Interviewer: The site on this target, the cobalamin biosynthesis protein CbiX from a Planctomycetota bacterium, mixes acidic, basic and nonpolar residues. A binder has to cover that surface while compensating any polar group it cuts off from water.

The target sequence is: MLGILLVDHGSRRAEANAQLDDMAARVARLLPPGTPLATAHLDVCAPTIADGIAVLLARGCDELRVLLYFLSDGRHVREDIPGLVRAALAAHPQVRWSMGGALGPDDVLAQLMLARAGITPASSPP

The starting binder, a nanobody, is: QVQLQESGGGLVQAGGSLRVSCAASGRTSGIKEMAWFRQAPGKEREFLAAMLSRSLTKYGDSVRGRFTISRDYAKNSVDLQLDGLRPEDTAVYYCAADRAIILSSSASSYLYWGQGTQVTVSS

Folding the sequences together gives this model.
């Protein structure tokens, strides 16, 4: 069974961490109904990556997909998050997992930035 | 463990309204989704609504427009406002919760359940 782990950096601000929950709900609406989705923070606060993985394992997930709420590739994306996922799955070698990339750069993200500023794009490329 | 307690059920005339509430206690940190189901005699549990975030909800088709889910973050409770009640809404109303976001209409997808509150709608 496929489980989704959505990861951000984490924040001391509760309102910033609540935004990850909102994003998780939005992602869940785009998935097949009943696909379990857990959230995790890389640092700062719970739930940790280990906590989020534990939620998915308790539901019988044997395949995990990690989604990154990070704008760019950096040490966290390339090294820290994969390392923490591998550590959390060390006792579960039967569980397969993979990770998506950072959100940007991407044309969809550029279009969103313009829309948020109220700027109509000059054209819509194919 | 998470413990869920429903309240606010009772007897009401057709066309009337009730508000049912679900309070969570115990180890409630990490609860991500709370939902309402109901079960009429001889029927399976039916999905009514789920609350996922401050801005995101899901409703069952049979109750869309009549029932409204809301969350009281200060009390860590989830309420379901039942408007335009009909005799076929007579059921035990159950609260459910999970630490994952599920968005399922299936009762088997939820791990934590309350004991239910009876709503009876007279004609």
């Amino acid at each position: 069974m496929l489980g989704i782990l959505l990861v951000d950096h984490g924040s001391r601000r509760a309102e910033a961490n609540a935004q990850l929950d909102d994003m998780a709900a939005r992602v869940a609406r785009l998935l097949p109904p009943g696909t379990p989705l857990a959230t995790a923070h890389l640092d700062v606060c719970a739930p940790t990556i280990a906590d989020g993985i534990a939620v998915l394992l308790a539901r019988g997930c044997d395949e995990l997909r990690v989604l990154l709420y990070f704008l760019s590739d950096g040490r966290h994306v390339r090294e820290d998050i994969p390392g923490l996922v591998r550590a959390a799955l060390a006792a579960h070698p039967q569980v397969r997992w993979s990770m998506g990339g950072a959100l940007g750069p991407d044309d969809v993200l550029a279009q969103l930035m313009l829309a948020r500023a109220g700027i109509t794009p000059a054209s819509s490329p194919p | 463990q998470v413990q869920l307690q429903e309240s606010g059920g009772g007897l009401v005339q057709a066309g009337g309204s009730l508000r049912v509430s679900c309070a969570a206690s115990g180890r409630t940190s990490g609860i991500k989704e709370m939902a309402w189901f109901r079960q009429a005699p001889g029927k399976e549990r039916e999905f009514l609504a789920a609350m996922l975030s401050r801005s995101l909800t899901k409703y069952g088709d049979s109750v869309r427009g009549r029932f409204t889910i809301s969350r009281d973050y200060a009390k860590n409770s989830v309420d379901l406002q039942l408007d335009g009640l009909r005799p076929e809404d007579t059921a035990v109303y159950y609260c459910a919760a999970d630490r994952a976001i599920i968005l399922s209409s299936s009762a088997s997808s939820y791990l934590y359940w309350g004991q239910g509150t009876q709503v009876t709608v007279s004609s």

How should we read the comparisons?

Designer: Every structure and every effect on binding here is computed, not measured. Each mutant is compared with the parent, meaning the best design so far. Numbering runs sequentially along each chain, not by an antibody scheme, and CDR1, CDR2 and CDR3 are the binder's three variable loops.

Interviewer: Does the Asp98Gln + Ser104His mutant represent an improvement in binding?

Designer: No, a predicted regression. The binder's CDR3 loses a negative charge and trades a small hydroxyl for a ring. Neither the starting design nor the mutant is placed reliably on the target, so contacts cannot explain the difference.

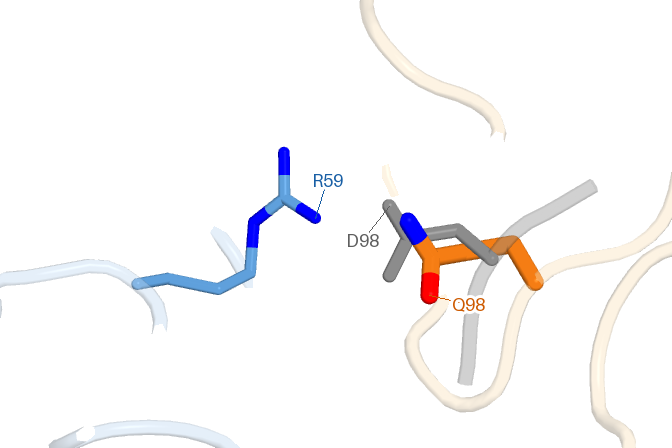
Asp98Gln is shown with target Arg59, with the old side chain in gray, the new one in orange and the target in blue. In every panel, a dashed line is a polar contact in that particular model; the text follows the consensus of the predictions, so the two can differ.

Interviewer: Is binding lost with Lys32Tyr + Ser53Tyr?

Designer: Yes, predicted binding declines. Bulky aromatics replace a positive charge in CDR1 and a small polar residue in CDR2. There is no dependable binding mode before or after, and either change could be responsible.

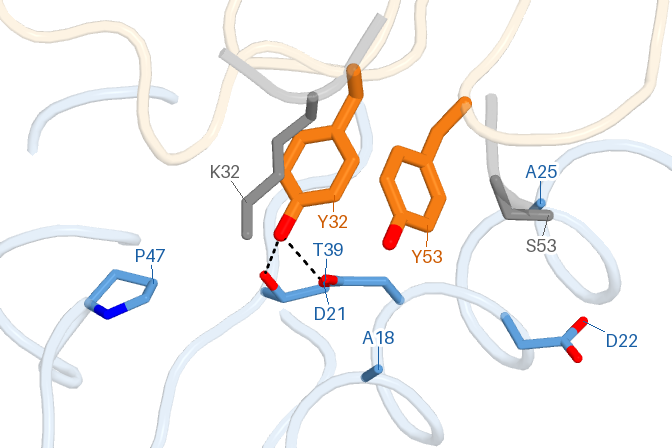
Lys32Tyr + Ser53Tyr is shown with target Ala18, Asp21, Asp22, Ala25, Thr39 and Pro47.

Interviewer: If Ala100Arg + Ile101Phe were made, would binding suffer?

Designer: Yes, it would be expected to suffer. Two neighbouring CDR3 side chains grow, and one acquires a charge. The binder's placement stays uncertain, so I cannot point to a particular clash.

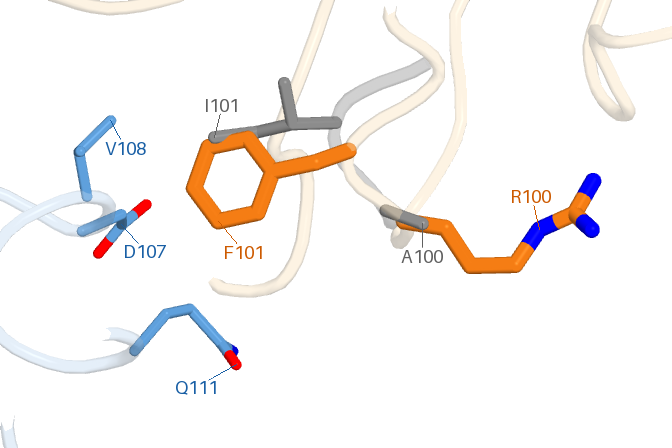
Ala100Arg + Ile101Phe is shown with target Asp107, Val108 and Gln111, with the parent overlaid on the mutant's pose.

Interviewer: Does Leu56Pro + Asp98Tyr + Arg99Lys render the binder less effective?

Designer: No, it is predicted to be about equally effective. Proline constrains CDR2, while CDR3 loses an acid and swaps one base for another. No clear binding mode emerges, and the starting design remains the parent.

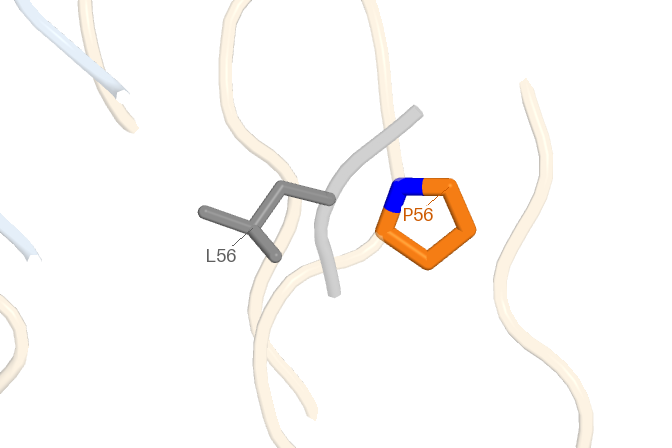
Leu56Pro is shown with the parent overlaid on the mutant's pose and no target residue near enough to draw.

Interviewer: Does the nanobody bind better with Lys32His alone?

Designer: No, worse, by prediction. Histidine is shorter than lysine and mostly uncharged, so reach or charge may matter at this CDR1 position. Neither complex is defined well enough to confirm that.

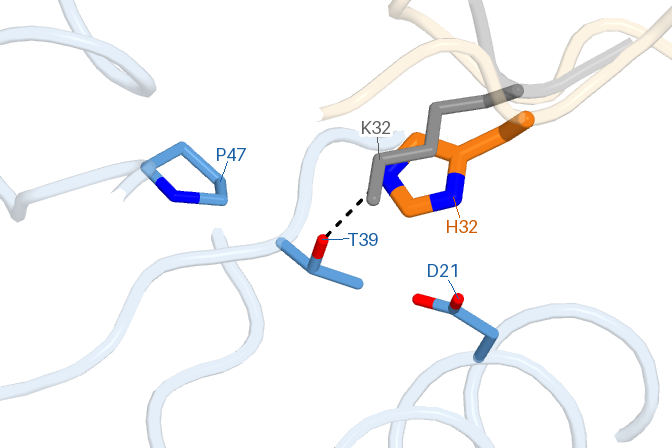
Lys32His is shown with target Asp21, Thr39 and Pro47.

Interviewer: Does Leu56Glu represent an improvement?

Designer: Yes, a predicted improvement, and it becomes the parent. With glutamate replacing leucine in CDR2, the previously unplaced binder takes a definite position. The contact itself doesn't explain this, since Glu56 lies near target Asp22 and like charges repel. That target helix also carries Arg26 and Arg29, whose attraction may outweigh the repulsion, but that is an inference.

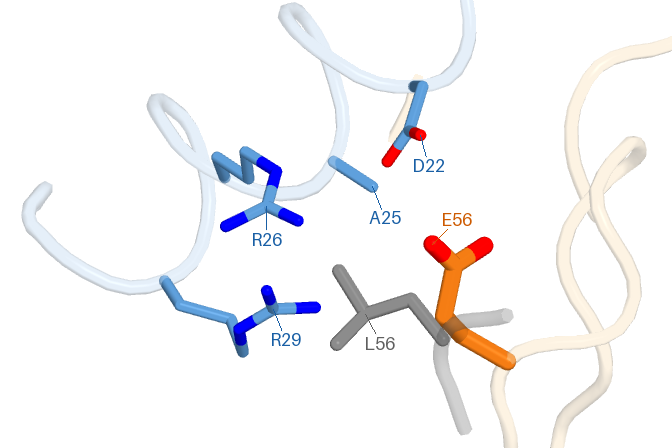
Leu56Glu is shown with target Asp22, Ala25, Arg26 and Arg29.

Interviewer: Is binding lost with Leu103Tyr?

Designer: No, it's preserved in the prediction. In CDR3, Leu103 only grazes target Ala28, Arg29, Pro33 and Gly34, whereas tyrosine rests against Ala28 and Arg29 and hydrogen-bonds to the latter. Binder Ser53 also gains contacts with target Asp21 and Asp22. However, binder Arg54, Ile101 and Ile102 lose their packing against target Asp21, Ala24 and Arg59, respectively. Gains and losses seem to cancel, and the parent stays.

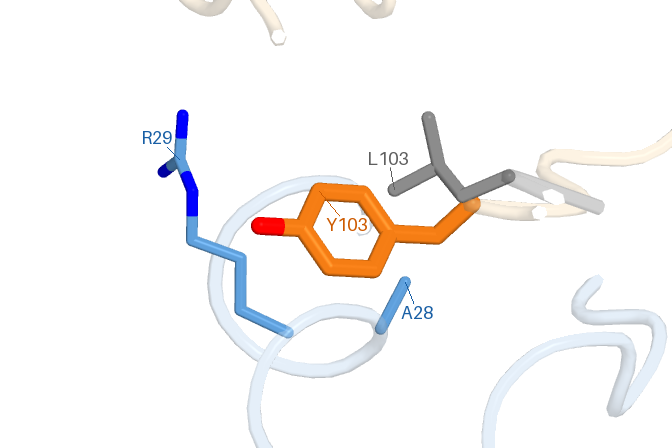
Leu103Tyr is shown with target Ala28 and Arg29.

Interviewer: If Ile101His were made, would binding suffer?

Designer: Yes, predicted binding would suffer badly. Ile101 in CDR3 lies against target Ala24 and Ala28, and its backbone hydrogen-bonds to that of Leu37, in a target strand. With histidine, the binder no longer has a reliable placement. A polar ring probably suits those alanine methyl groups poorly, and may unsettle the backbone pairing too.

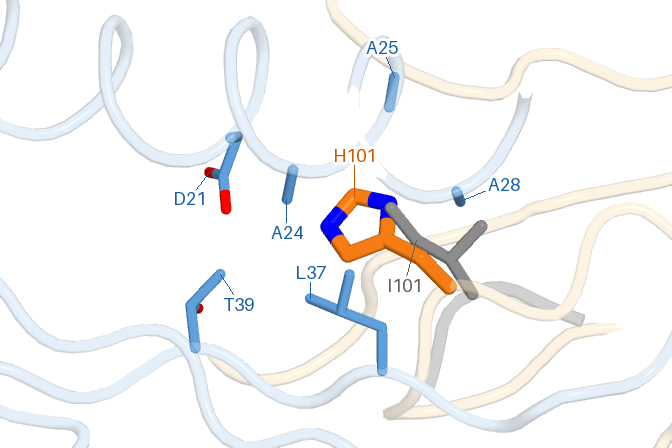
Ile101His is shown with target Asp21, Ala24, Ala25, Ala28, Leu37 and Thr39.

Interviewer: Does Ser104Asp render the binder less effective?

Designer: Yes, less effective, as modelled. Ser104 in CDR3 merely brushes target Gly34, yet aspartate leaves the binding mode uncertain. So faint a contact explains little, though a carboxylate might be costly to bring near that target loop without a positive partner.

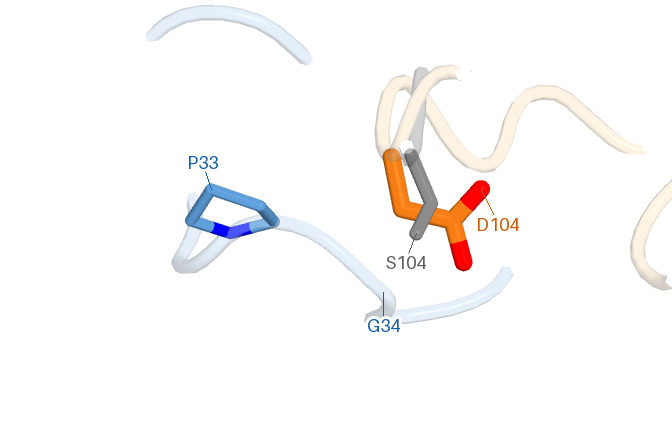
Ser104Asp is shown with target Pro33 and Gly34.

Interviewer: Does the nanobody bind better with Arg99Lys + Ala100Gly + Leu103Arg?

Designer: No, it is predicted to bind far worse. In the parent's CDR3, Arg99 leans on target Val55, Ala100 sits against Pro36, and Leu103 skims the area around Arg29. The mutant has no settled position. Glycine may loosen the loop, and the new arginine may repel target Arg29, but the three effects cannot be separated.

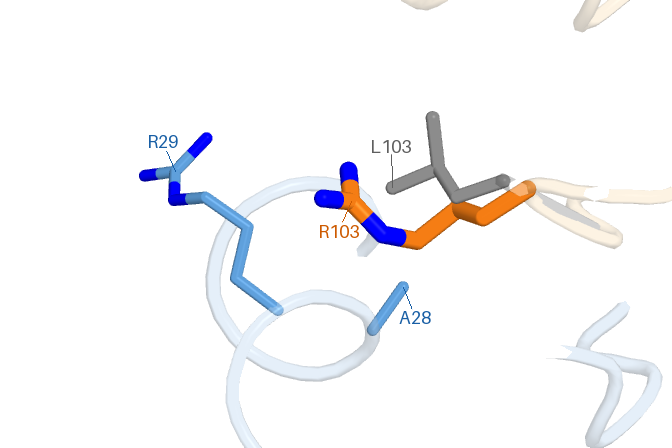
Leu103Arg is shown with target Ala28 and Arg29.

Interviewer: Does Thr57Tyr + Lys58Tyr represent an improvement?

Designer: Yes, a computed improvement, and both mutations pass into the parent. Neither old CDR2 residue contacts the target consistently. Now the backbone of Tyr57 hydrogen-bonds to target Arg29, which Tyr58 lightly touches. Binder Ser53 and Ser55 gain hydrogen bonds to target Asp22, and Ser53 replaces binder Arg54 in packing against target Asp21. The rings themselves contact little, so the benefit may come from reseating the loop or removing a positive charge near Arg29.

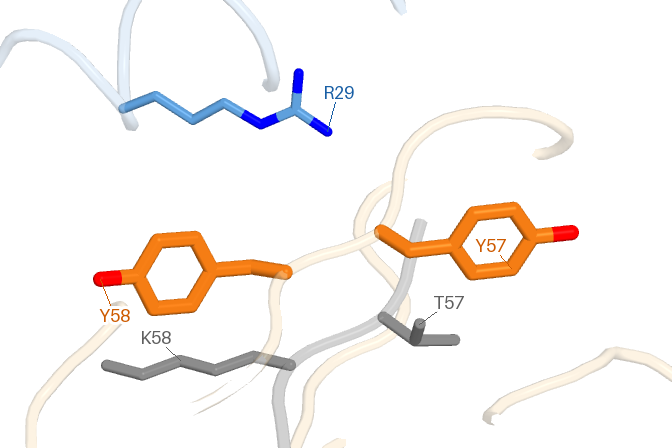
Thr57Tyr + Lys58Tyr is shown with target Arg29.

Interviewer: Is binding lost with Ser53Val + Ile101Ala + Ser104Asp?

Designer: Yes, predicted binding declines steeply, and the complex becomes ill defined. Ser53 packs against target Asp21 and hydrogen-bonds to Asp22, but valine has no hydroxyl to offer. Alanine is probably too short to cover target Ala24, Ala25 and Ala28 as Ile101 does. Ser104Asp, beside target Gly34, is unfavorable alone on the previous parent. All three could contribute.

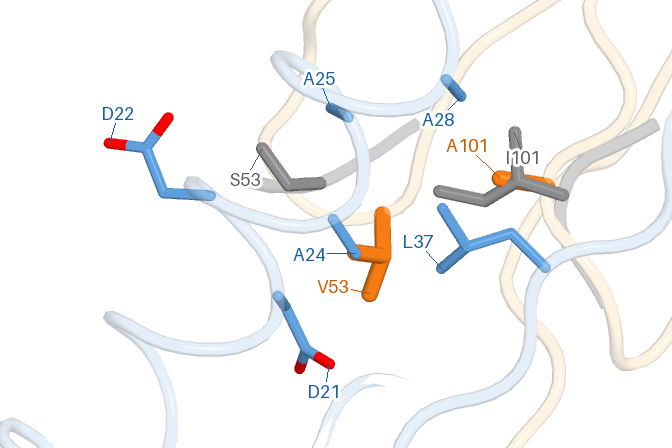
Ser53Val and Ile101Ala are shown with target Asp21, Asp22, Ala24, Ala25, Ala28 and Leu37.

Interviewer: If Leu103Tyr + Ser109Phe were made, would binding suffer?

Designer: Yes, severely, according to the prediction. In this parent, Leu103 packs against target Ala28 and Arg29, while tyrosine keeps only Arg29. Phe109, also in CDR3, retains the serine's backbone hydrogen bond to target Arg59 and adds contact with Gly34. Meanwhile, binder Ile101 comes away from target Ala25 and Ala28, which may be the real cost. Leu103Tyr alone is neutral on the earlier parent, so suspicion falls on Phe109 or the combination, though the background has changed too.

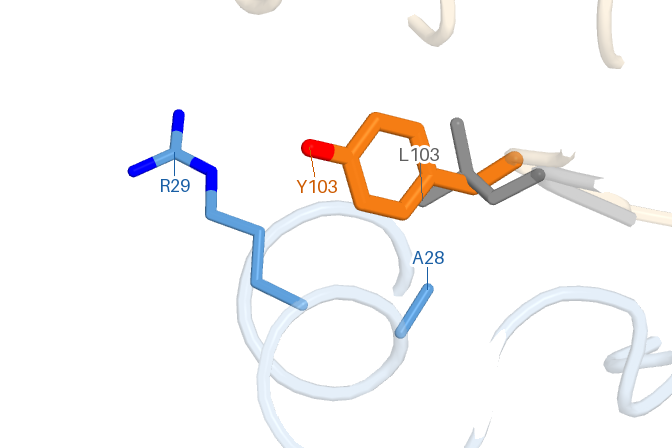
Leu103Tyr is shown in this mutant with target Ala28 and Arg29.

Interviewer: Does Lys32Ser + Asp98Pro render the binder less effective?

Designer: Yes, far less effective in the prediction. Binder Lys32 forms a salt bridge with target Asp21 and a hydrogen bond to Thr39, while binder Asp98 lies against target Arg59 and pairs with its charge. Neither replacement can make a salt bridge, and proline may also distort CDR3. That plausibly explains why the mutant has no dependable placement.

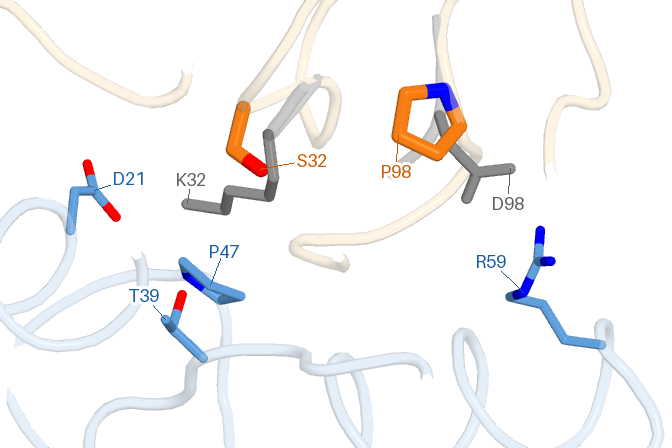
Lys32Ser + Asp98Pro is shown with target Asp21, Thr39, Pro47 and Arg59, with the mutant overlaid on the parent's pose.

Interviewer: Does the nanobody bind better with Tyr58Phe + Ile101Pro?

Designer: No, modelled binding is far worse, and the placement becomes uncertain. Tyr58 has only a glancing contact with target Arg29, so losing its hydroxyl looks mild. Proline is the likelier cause, although it isn't isolated here. It lacks the amide hydrogen for backbone pairing, where Ile101 bonds to target Leu37, and it reshapes the side chain facing Ala24, Ala25 and Ala28.

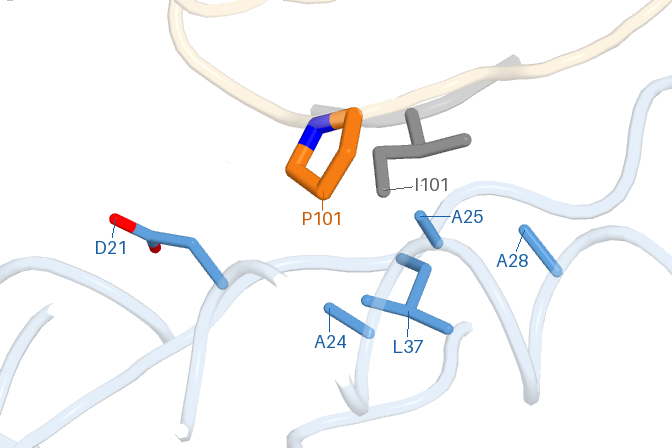
Ile101Pro is shown with target Asp21, Ala24, Ala25, Ala28 and Leu37.

Interviewer: Does Ser55Thr + Tyr57Thr + Ala100Leu represent an improvement?

Designer: Yes, predicted binding improves, and this becomes the parent. Where Ala100 meets only target Pro36, leucine reaches Leu37, Ala38, Val55, Leu56 and Arg59, a largely nonpolar patch spanning strand and helix. Binder Thr55 keeps the hydrogen bond to target Asp22, and the restored Thr57 keeps the backbone bond to Arg29, so that bond needs no tyrosine. Binder Arg54 gains packing against target Ala18, while binder Arg99 eases off target Val55, and Ile101 off Ala25 and Ala28. Burying leucine is a plausible source of the gain, but the three mutations come together.

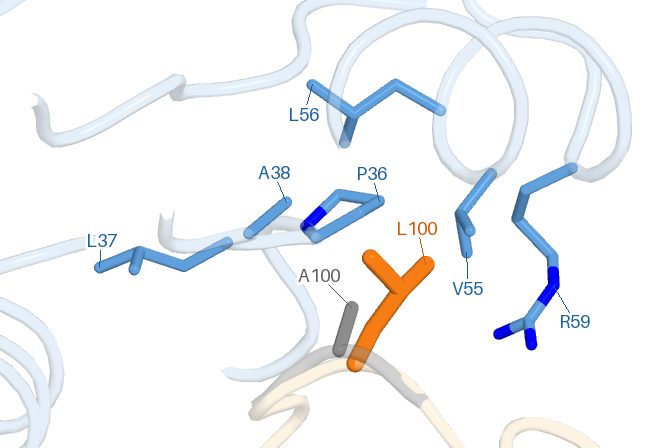
Ala100Leu is shown with target Pro36, Leu37, Ala38, Val55, Leu56 and Arg59.

Interviewer: Is binding lost with Glu33Met + Arg99Leu?

Designer: No, a gain is predicted, and both mutations are kept. Direct contacts don't explain it: position 33 in CDR1 has no consistent target partner before or after, and Leu99, like the arginine, just grazes target Val55. Elsewhere, binder Leu100 adds target Pro36, Glu56 sheds its close charge opposition with target Asp22, and Ile102 loses a backbone hydrogen bond to target Gly34. Removing two charges may let the loops settle differently.

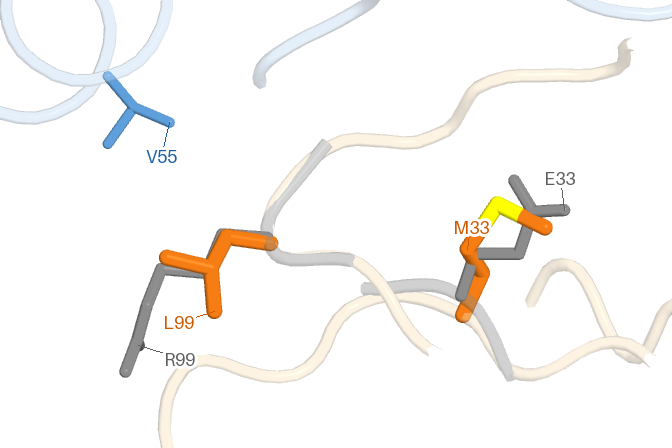
Glu33Met + Arg99Leu is shown with target Val55.

Interviewer: Which design comes out best overall?

Designer: That last mutant, which is predicted to bind far better than the start and has a confidently modelled interface. It carries Glu33Met + Ser55Thr + Leu56Glu + Lys58Tyr + Arg99Leu + Ala100Leu.

Its sequence is: QVQLQESGGGLVQAGGSLRVSCAASGRTSGIKMMAWFRQAPGKEREFLAAMLSRTETYYGDSVRGRFTISRDYAKNSVDLQLDGLRPEDTAVYYCAADLLIILSSSASSYLYWGQGTQVTVSS

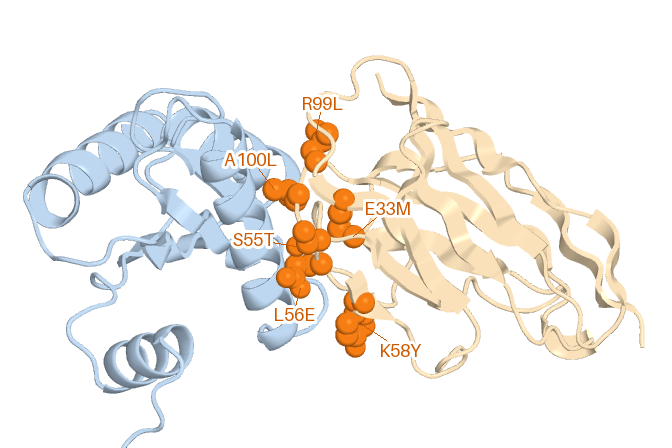
The whole final complex is shown with the target in pale blue, the binder in pale orange and the side chains that differ from the start as orange spheres.

Interviewer: What does this target want from a binder?

Designer: The predictions favor matched charges alongside a nonpolar stretch of CDR3. In the final design, binder Lys32 pairs with target Asp21, Asp98 with target Arg59, and Glu56 with target Arg26 and Arg29. Leu56Glu is the only mutation with a predicted benefit in isolation. Target Asp22 takes hydrogen bonds from the binder's small hydroxyl residues, Ser53 and Thr55, and a salt bridge from Arg54, while the backbone of binder Thr57 holds target Arg29.

For packing, they favor aliphatic side chains. Binder Leu52 covers target Ala25, Leu100 spans the patch from target Pro36 to Val55 and Leu56, and Ile101 meets target Ala24 while pairing its backbone with Leu37. Binder Ile102 rests on target Gly34 and Pro36, and Leu103 lies against target Arg29 with a backbone bond to Gly34.

The predictions argue against replacing binder Lys32 or Ile101, since every mutant that does so fares worse, including a single substitution at each. They also disfavor aspartate at binder position 104, and give no reason to trade Leu103 for tyrosine or arginine.